User: How can a small protein grip a site that mixes exposed backbone, polar side chains and a hydrophobic patch? My target is a putative bacteriophage protein from Serratia.

Target: MSMSNIQLKLKRRCDFADMFVAGAFSKVVATKNDKGRWQLFGLSTAGNMAVFVEKARGDVREWSGLDYLAKFCANIGIEKWEVHARIK

Starting minibinder: QLDKKVSLQFLFRDEDDGFASIDVTISKSKYDAIKEKGEILYFEADGLKFKMSYSDGEINATEIN

Computed backbone of the complex, before any changes:
Amino acid sequence: MSMSNIQLKLKRRCDFADMFVAGAFSKVVATKNDKGRWQLFGLSTAGNMAVFVEKARGDVREWSGLDYLAKFCANIGIEKWEVHARIK
Amino acid sequence: QLDKKVSLQFLFRDEDDGFASIDVTISKSKYDAIKEKGEILYFEADGLKFKMSYSDGEINATEIN
């Protein structure tokens, strides 16, 4: 059984929110990077694409705490999301 | 600039609905050869063999046996 990587895409807040509302994601995942900061992505329904929230200039948006991330999710209507504190 | 390194991270689905990543560092010239000339790079990580190639607008990695 062969593994292929999940394609990574970046979308600004508005586009990310639009994709969520359109049902493009099977789940929304918060993960912690090597710097101890949180990032958020939506996993496509086919499971082959992870769409990260982008900040200006093409960088992945980071949050310093889950409280701030939860506020972001609430503001765009995401009521259920997963926390994967570490990706192996 | 010709001696610069490019760090790539490949994300995979893992068992139990989890995720795993593989980090690979390659030279800028090798990166350009893959992206612009369609070269394929074979590499090993975690005891598995992979091929790195450019498709669908980005550099991808696929396990091979």

Reply: It has to satisfy hydrogen bonds while covering nonpolar surface. Initially, binder Leu11, Ala61 and Glu63 pair with the backbone of target Ile6, Asn5 and Met3, respectively, while binder Phe19 covers the patch. All structures and mutation effects here are computed, not measured. Each trial is compared with the baseline, the best design so far.

User: Consider F19Y with N60S. Does the pair raise, lower or preserve binding?

Reply: It lowers predicted binding. In the baseline, binder Phe19 rests against target Ile6, Val29, Phe41 and Leu43, and binder Asn60 hydrogen-bonds to target Asn5. The variant cannot be placed reliably, and neither mutation can be singled out.

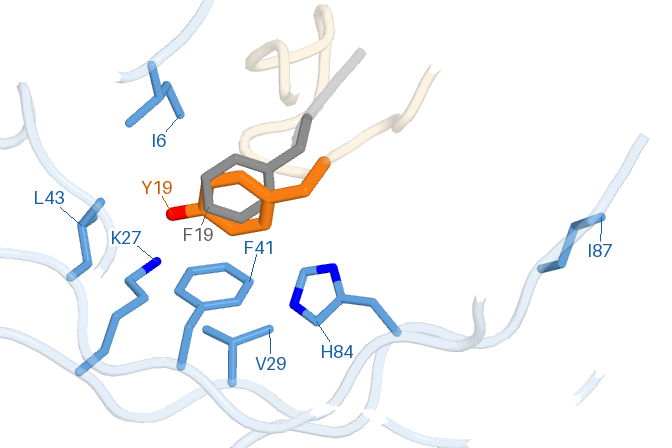
F19Y near target Ile6, Val29 and Phe41, with the old side chain gray, the new one orange and target residues blue. The close-ups each come from a single predicted structure, whose polar contacts are dashed; the text counts only contacts that most of the models share.

User: Is D56E with E63T likely to gain or lose affinity?

Reply: Likely neither; predicted affinity holds. Binder loop position 56 has little contact either way. Thr63 keeps the backbone pairing with target Met3, which may explain the tolerance. The baseline stays.

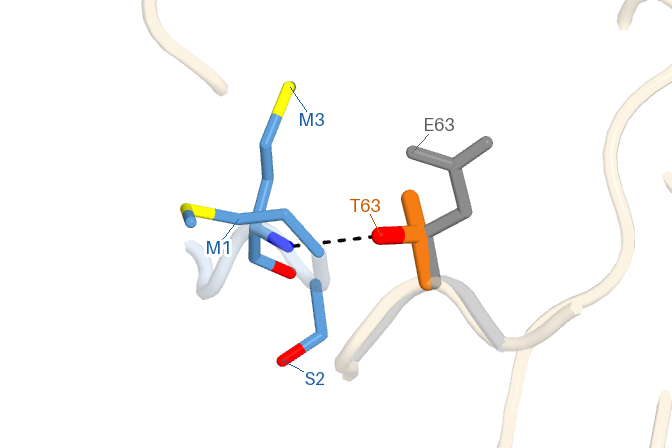
E63T beside target Met1, Ser2 and Met3.

User: I'm deciding whether to order G18E with S21L. Does it bind better or worse?

Reply: Better, by prediction, and it becomes the baseline. Binder position 18 only grazes target His84, before and after. Where Ser21 offered little, Leu21 lies against target Asn33 and Gln39 and makes a backbone hydrogen bond to target Arg86. The larger side chain plausibly fills space along the binder's second strand, though its effect isn't isolated.

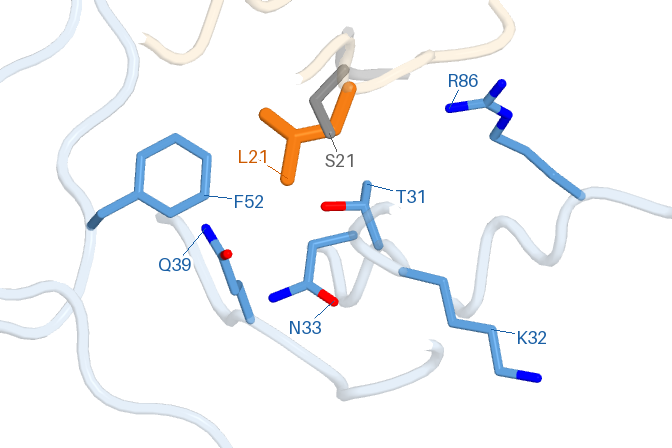
S21L among target Asn33, Gln39 and Arg86.

User: Does E63Q favor binding or disfavor it?

Reply: It disfavors it in the model. Gln63 hydrogen-bonds to target Met1 and Met3 but loses the backbone-to-backbone pairing with Met3. Binder Phe10, Asn60 and Ala61 also lose contacts with target Asn5, suggesting that the target's N-terminal segment shifts.

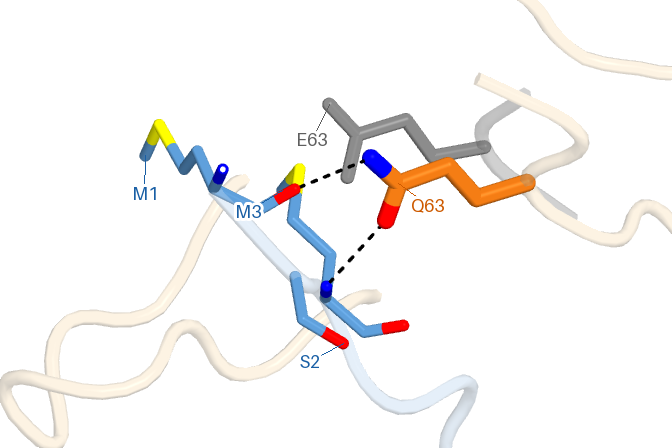
E63Q alongside target Met1, Ser2 and Met3.

User: True or false: relative to the baseline, F12W would favor binding.

Reply: False; predicted binding falls sharply. Phe12, on the binder's first strand, nestles against target Met3, Ser4 and Asn5. Trp12 meets target Ile87 instead, and binder Leu11 loses its backbone pairing with target Ile6. The indole is probably too bulky for the original arrangement.

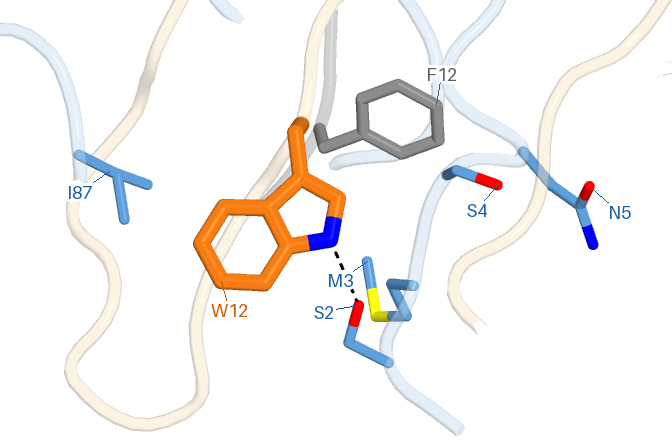
F12W with target Met3, Ser4, Asn5 and Ile87.

User: Consider F19Y alone. Does it raise, lower or preserve binding?

Reply: It preserves predicted binding, and the baseline keeps Phe19. Tyr19 retains the ring's contacts except target Leu43, so the hydroxyl seems tolerated. That casts suspicion on N60S in the first trial, although the baseline has since changed.

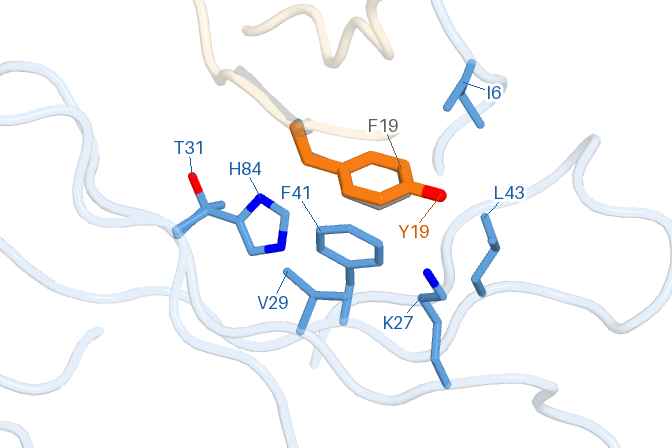
F19Y against target Ile6, Val29, Phe41 and His84.

User: Assess whether E15H with T62N is likely to gain or lose affinity.

Reply: It is predicted to lose a great deal. Binder loop position 15 stays marginal, while Asn62 gives up threonine's hydrogen bond to target Ser4. Binder Phe10, Asn60 and Ala61 lose contacts with target Asn5. A disturbed fifth strand, home to position 62, seems the likelier cause.

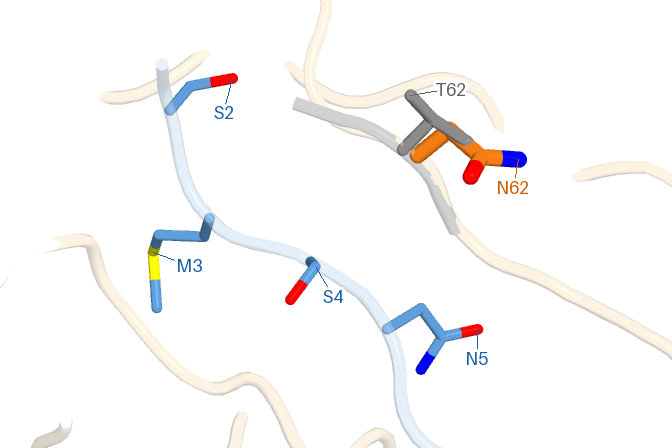
T62N near target Ser4 and Asn5.

User: If I order N60Y, should I expect better or worse binding?

Reply: Worse; predicted binding drops. Binder Asn60 both touches and hydrogen-bonds to target Asn5, whereas Tyr60 hardly engages it. A compact amide apparently suits this polar partner better than a large ring.

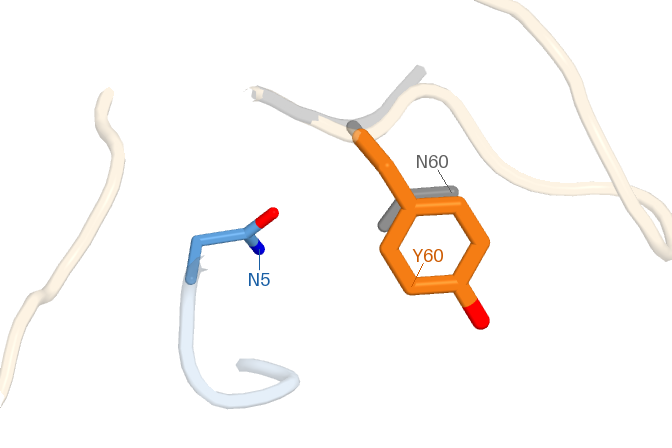
N60Y beside target Asn5.

User: Does L48W with T62H favor binding or disfavor it?

Reply: It favors predicted binding, and both mutations carry forward. On the binder's fourth strand, Leu48 scarcely reaches target Met3, but Trp48 presses against target Met3 and Arg86. His62 keeps the hydrogen bond to target Ser4, and binder Asp46 gains a salt bridge to target Lys88. The broad indole may supply the benefit, but the pair leaves that open.

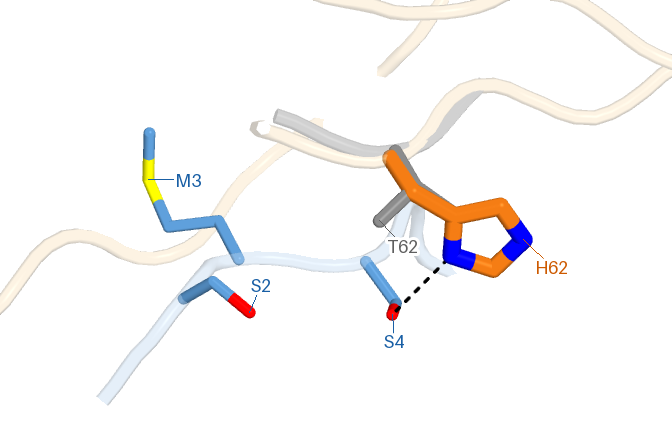
T62H next to target Ser2, Met3 and Ser4.

User: True or false: L11Y with D14M would improve on the baseline.

Reply: False; modelled binding is far weaker. Binder Leu11 sits among target Ile6, Leu8, Phe41 and Phe52, while binder Asp14 only brushes target Met3. Tyrosine might crowd that hydrophobic cluster, but there is no dependable structure to show it.

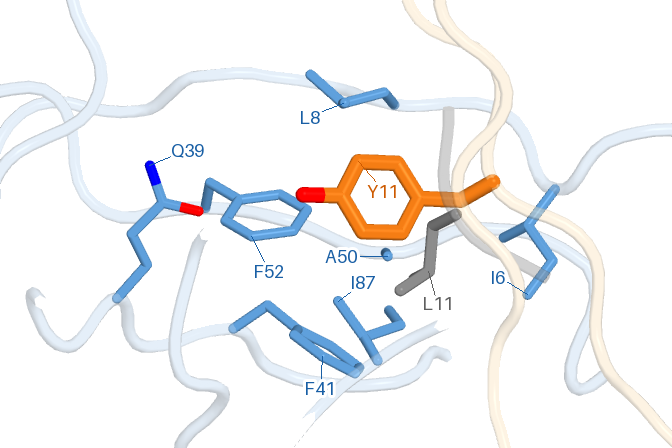
L11Y amid target Ile6, Leu8, Phe41 and Phe52.

User: Consider L8K with W48L. Does binding rise, fall or hold?

Reply: It is predicted to fall. Binder position 8 has no lasting target contact either way. Restoring Leu48 gives up the packing against target Met3 and Arg86, which supports a role for tryptophan, though an indirect effect of Lys8 remains possible.

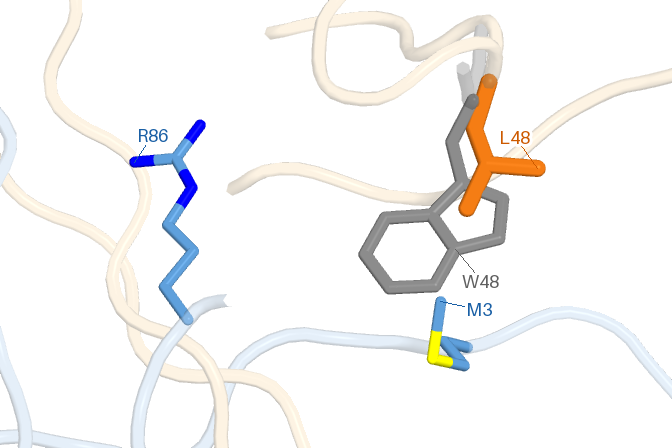
W48L near target Met3 and Arg86.

User: Is A61Q likely to gain or lose affinity?

Reply: It is expected to lose heavily. Binder Ala61 holds target Asn5 through its backbone. Glutamine could in principle do likewise, so its bulk may be the trouble, but the variant's placement is too uncertain to tell.

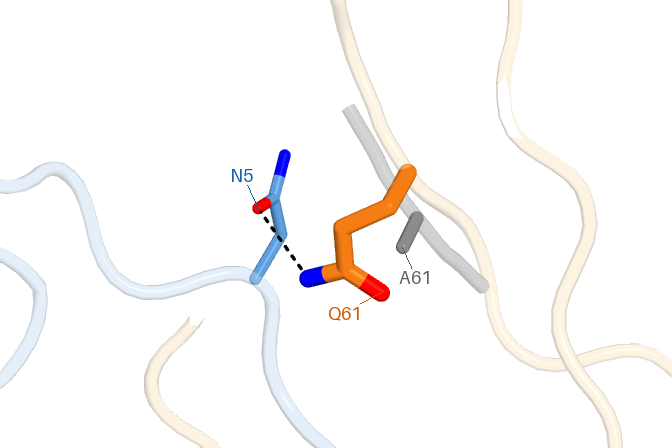
A61Q by target Asn5.

User: I'm considering ordering F12L with F19I. Better or worse?

Reply: Much worse, by prediction. Binder Phe12 lines target Met3 through Asn5, and binder Phe19 covers the patch around target Phe41. No reliable complex emerges without them. Smaller aliphatic groups may not replace flat rings, though either mutation could be responsible.

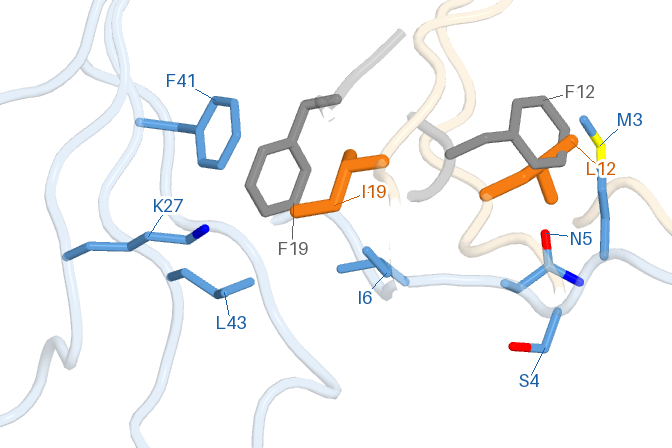
F19I and F12L with target Met3, Asn5, Ile6 and Phe41.

User: Does F10W with F19L favor binding or disfavor it?

Reply: It strongly disfavors predicted binding. Trp10 loosens phenylalanine's contact with target Asn5, and Leu19 keeps only target Phe41 from the old ring's partners. Together with the tolerated tyrosine, this suggests position 19 needs an aromatic ring, although Trp10 may share the blame.

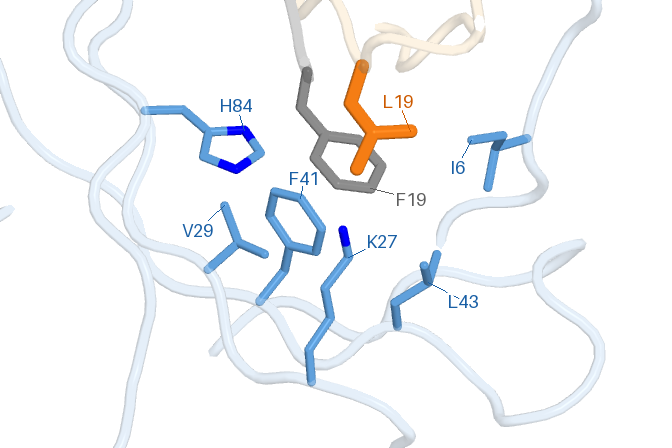
F19L facing target Ile6, Val29, Phe41 and Leu43.

User: True or false: relative to the baseline, A20F would favor binding.

Reply: True in the prediction, and it joins the baseline. On the binder's second strand, Ala20 touches target Arg86, whereas Phe20 reaches target Met3. Aromatic rings pack well against methionine, which may outweigh binder Asp46 losing its salt bridge to target Lys88.

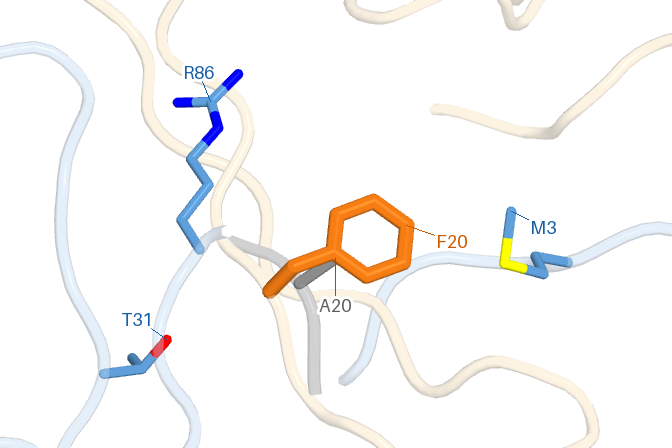
A20F with target Met3, Thr31 and Arg86.

User: Consider Q9A with R13A. Does that raise, lower or preserve binding?

Reply: It greatly lowers predicted binding. Ala9 loses glutamine's hydrogen bond to target Gln39, and binder Leu21 slips off that same residue. Removing binder Arg13 takes a positive charge away from target Lys27, but any relief is apparently outweighed. The two effects can't be separated.

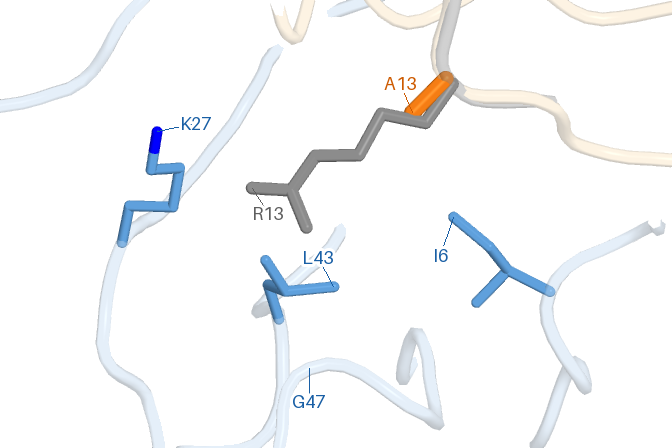
R13A near target Ile6, Lys27 and Leu43.

User: Assess whether E63N with N65I gains or loses affinity.

Reply: It loses predicted affinity. Asn63 keeps the backbone pairing with target Met3 but lacks glutamate's additional hydrogen bond there and its contact with target Ser2. Binder position 65 stays unengaged, so shorter reach at 63 is a plausible cause.

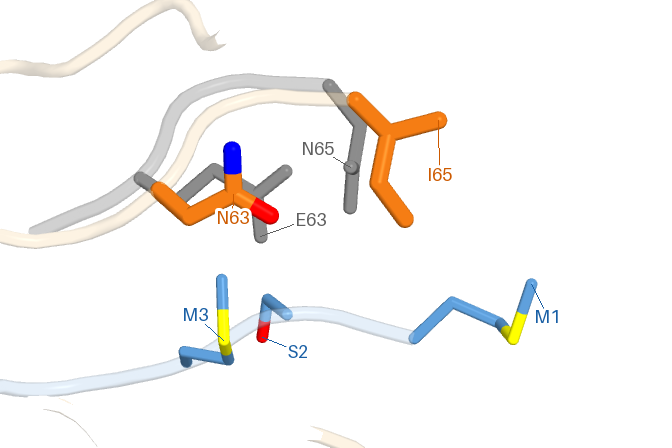
E63N and N65I with target Met1, Ser2 and Met3.

User: Which design is best overall?

Reply: The one carrying G18E, A20F, S21L, L48W and T62H. Its complex is confidently modelled, and its predicted binding is far better than the starting design's.

Final design: QLDKKVSLQFLFRDEDDEFFLIDVTISKSKYDAIKEKGEILYFEADGWKFKMSYSDGEINAHEIN

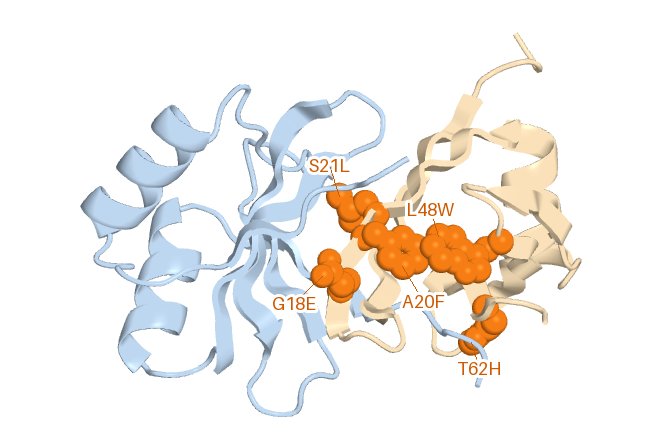
The final complex, with the target pale blue, the binder pale orange and mutated side chains as orange spheres.

User: What does this target want from a binder?

Reply: The predictions favor holding its N-terminal segment by backbone pairing from binder Leu11, a small Ala61 and Glu63. Polar side chains support this: binder Asn60 for target Asn5, threonine or histidine at 62 for target Ser4, and glutamate or perhaps threonine at 63.

Around that, they favor binder phenylalanine or tyrosine at 19 on the hydrophobic patch, binder Phe12, Phe20 and probably Trp48 around target Met3, and binder Leu21 and Gln9 at target Gln39.

They disfavor extra bulk as in F12W, N60Y and A61Q, and glutamine at 63. Paired mutations also caution against aliphatic residues at binder position 19, tyrosine at 11, asparagine at 62 or 63, and trimming both 9 and 13 to alanine.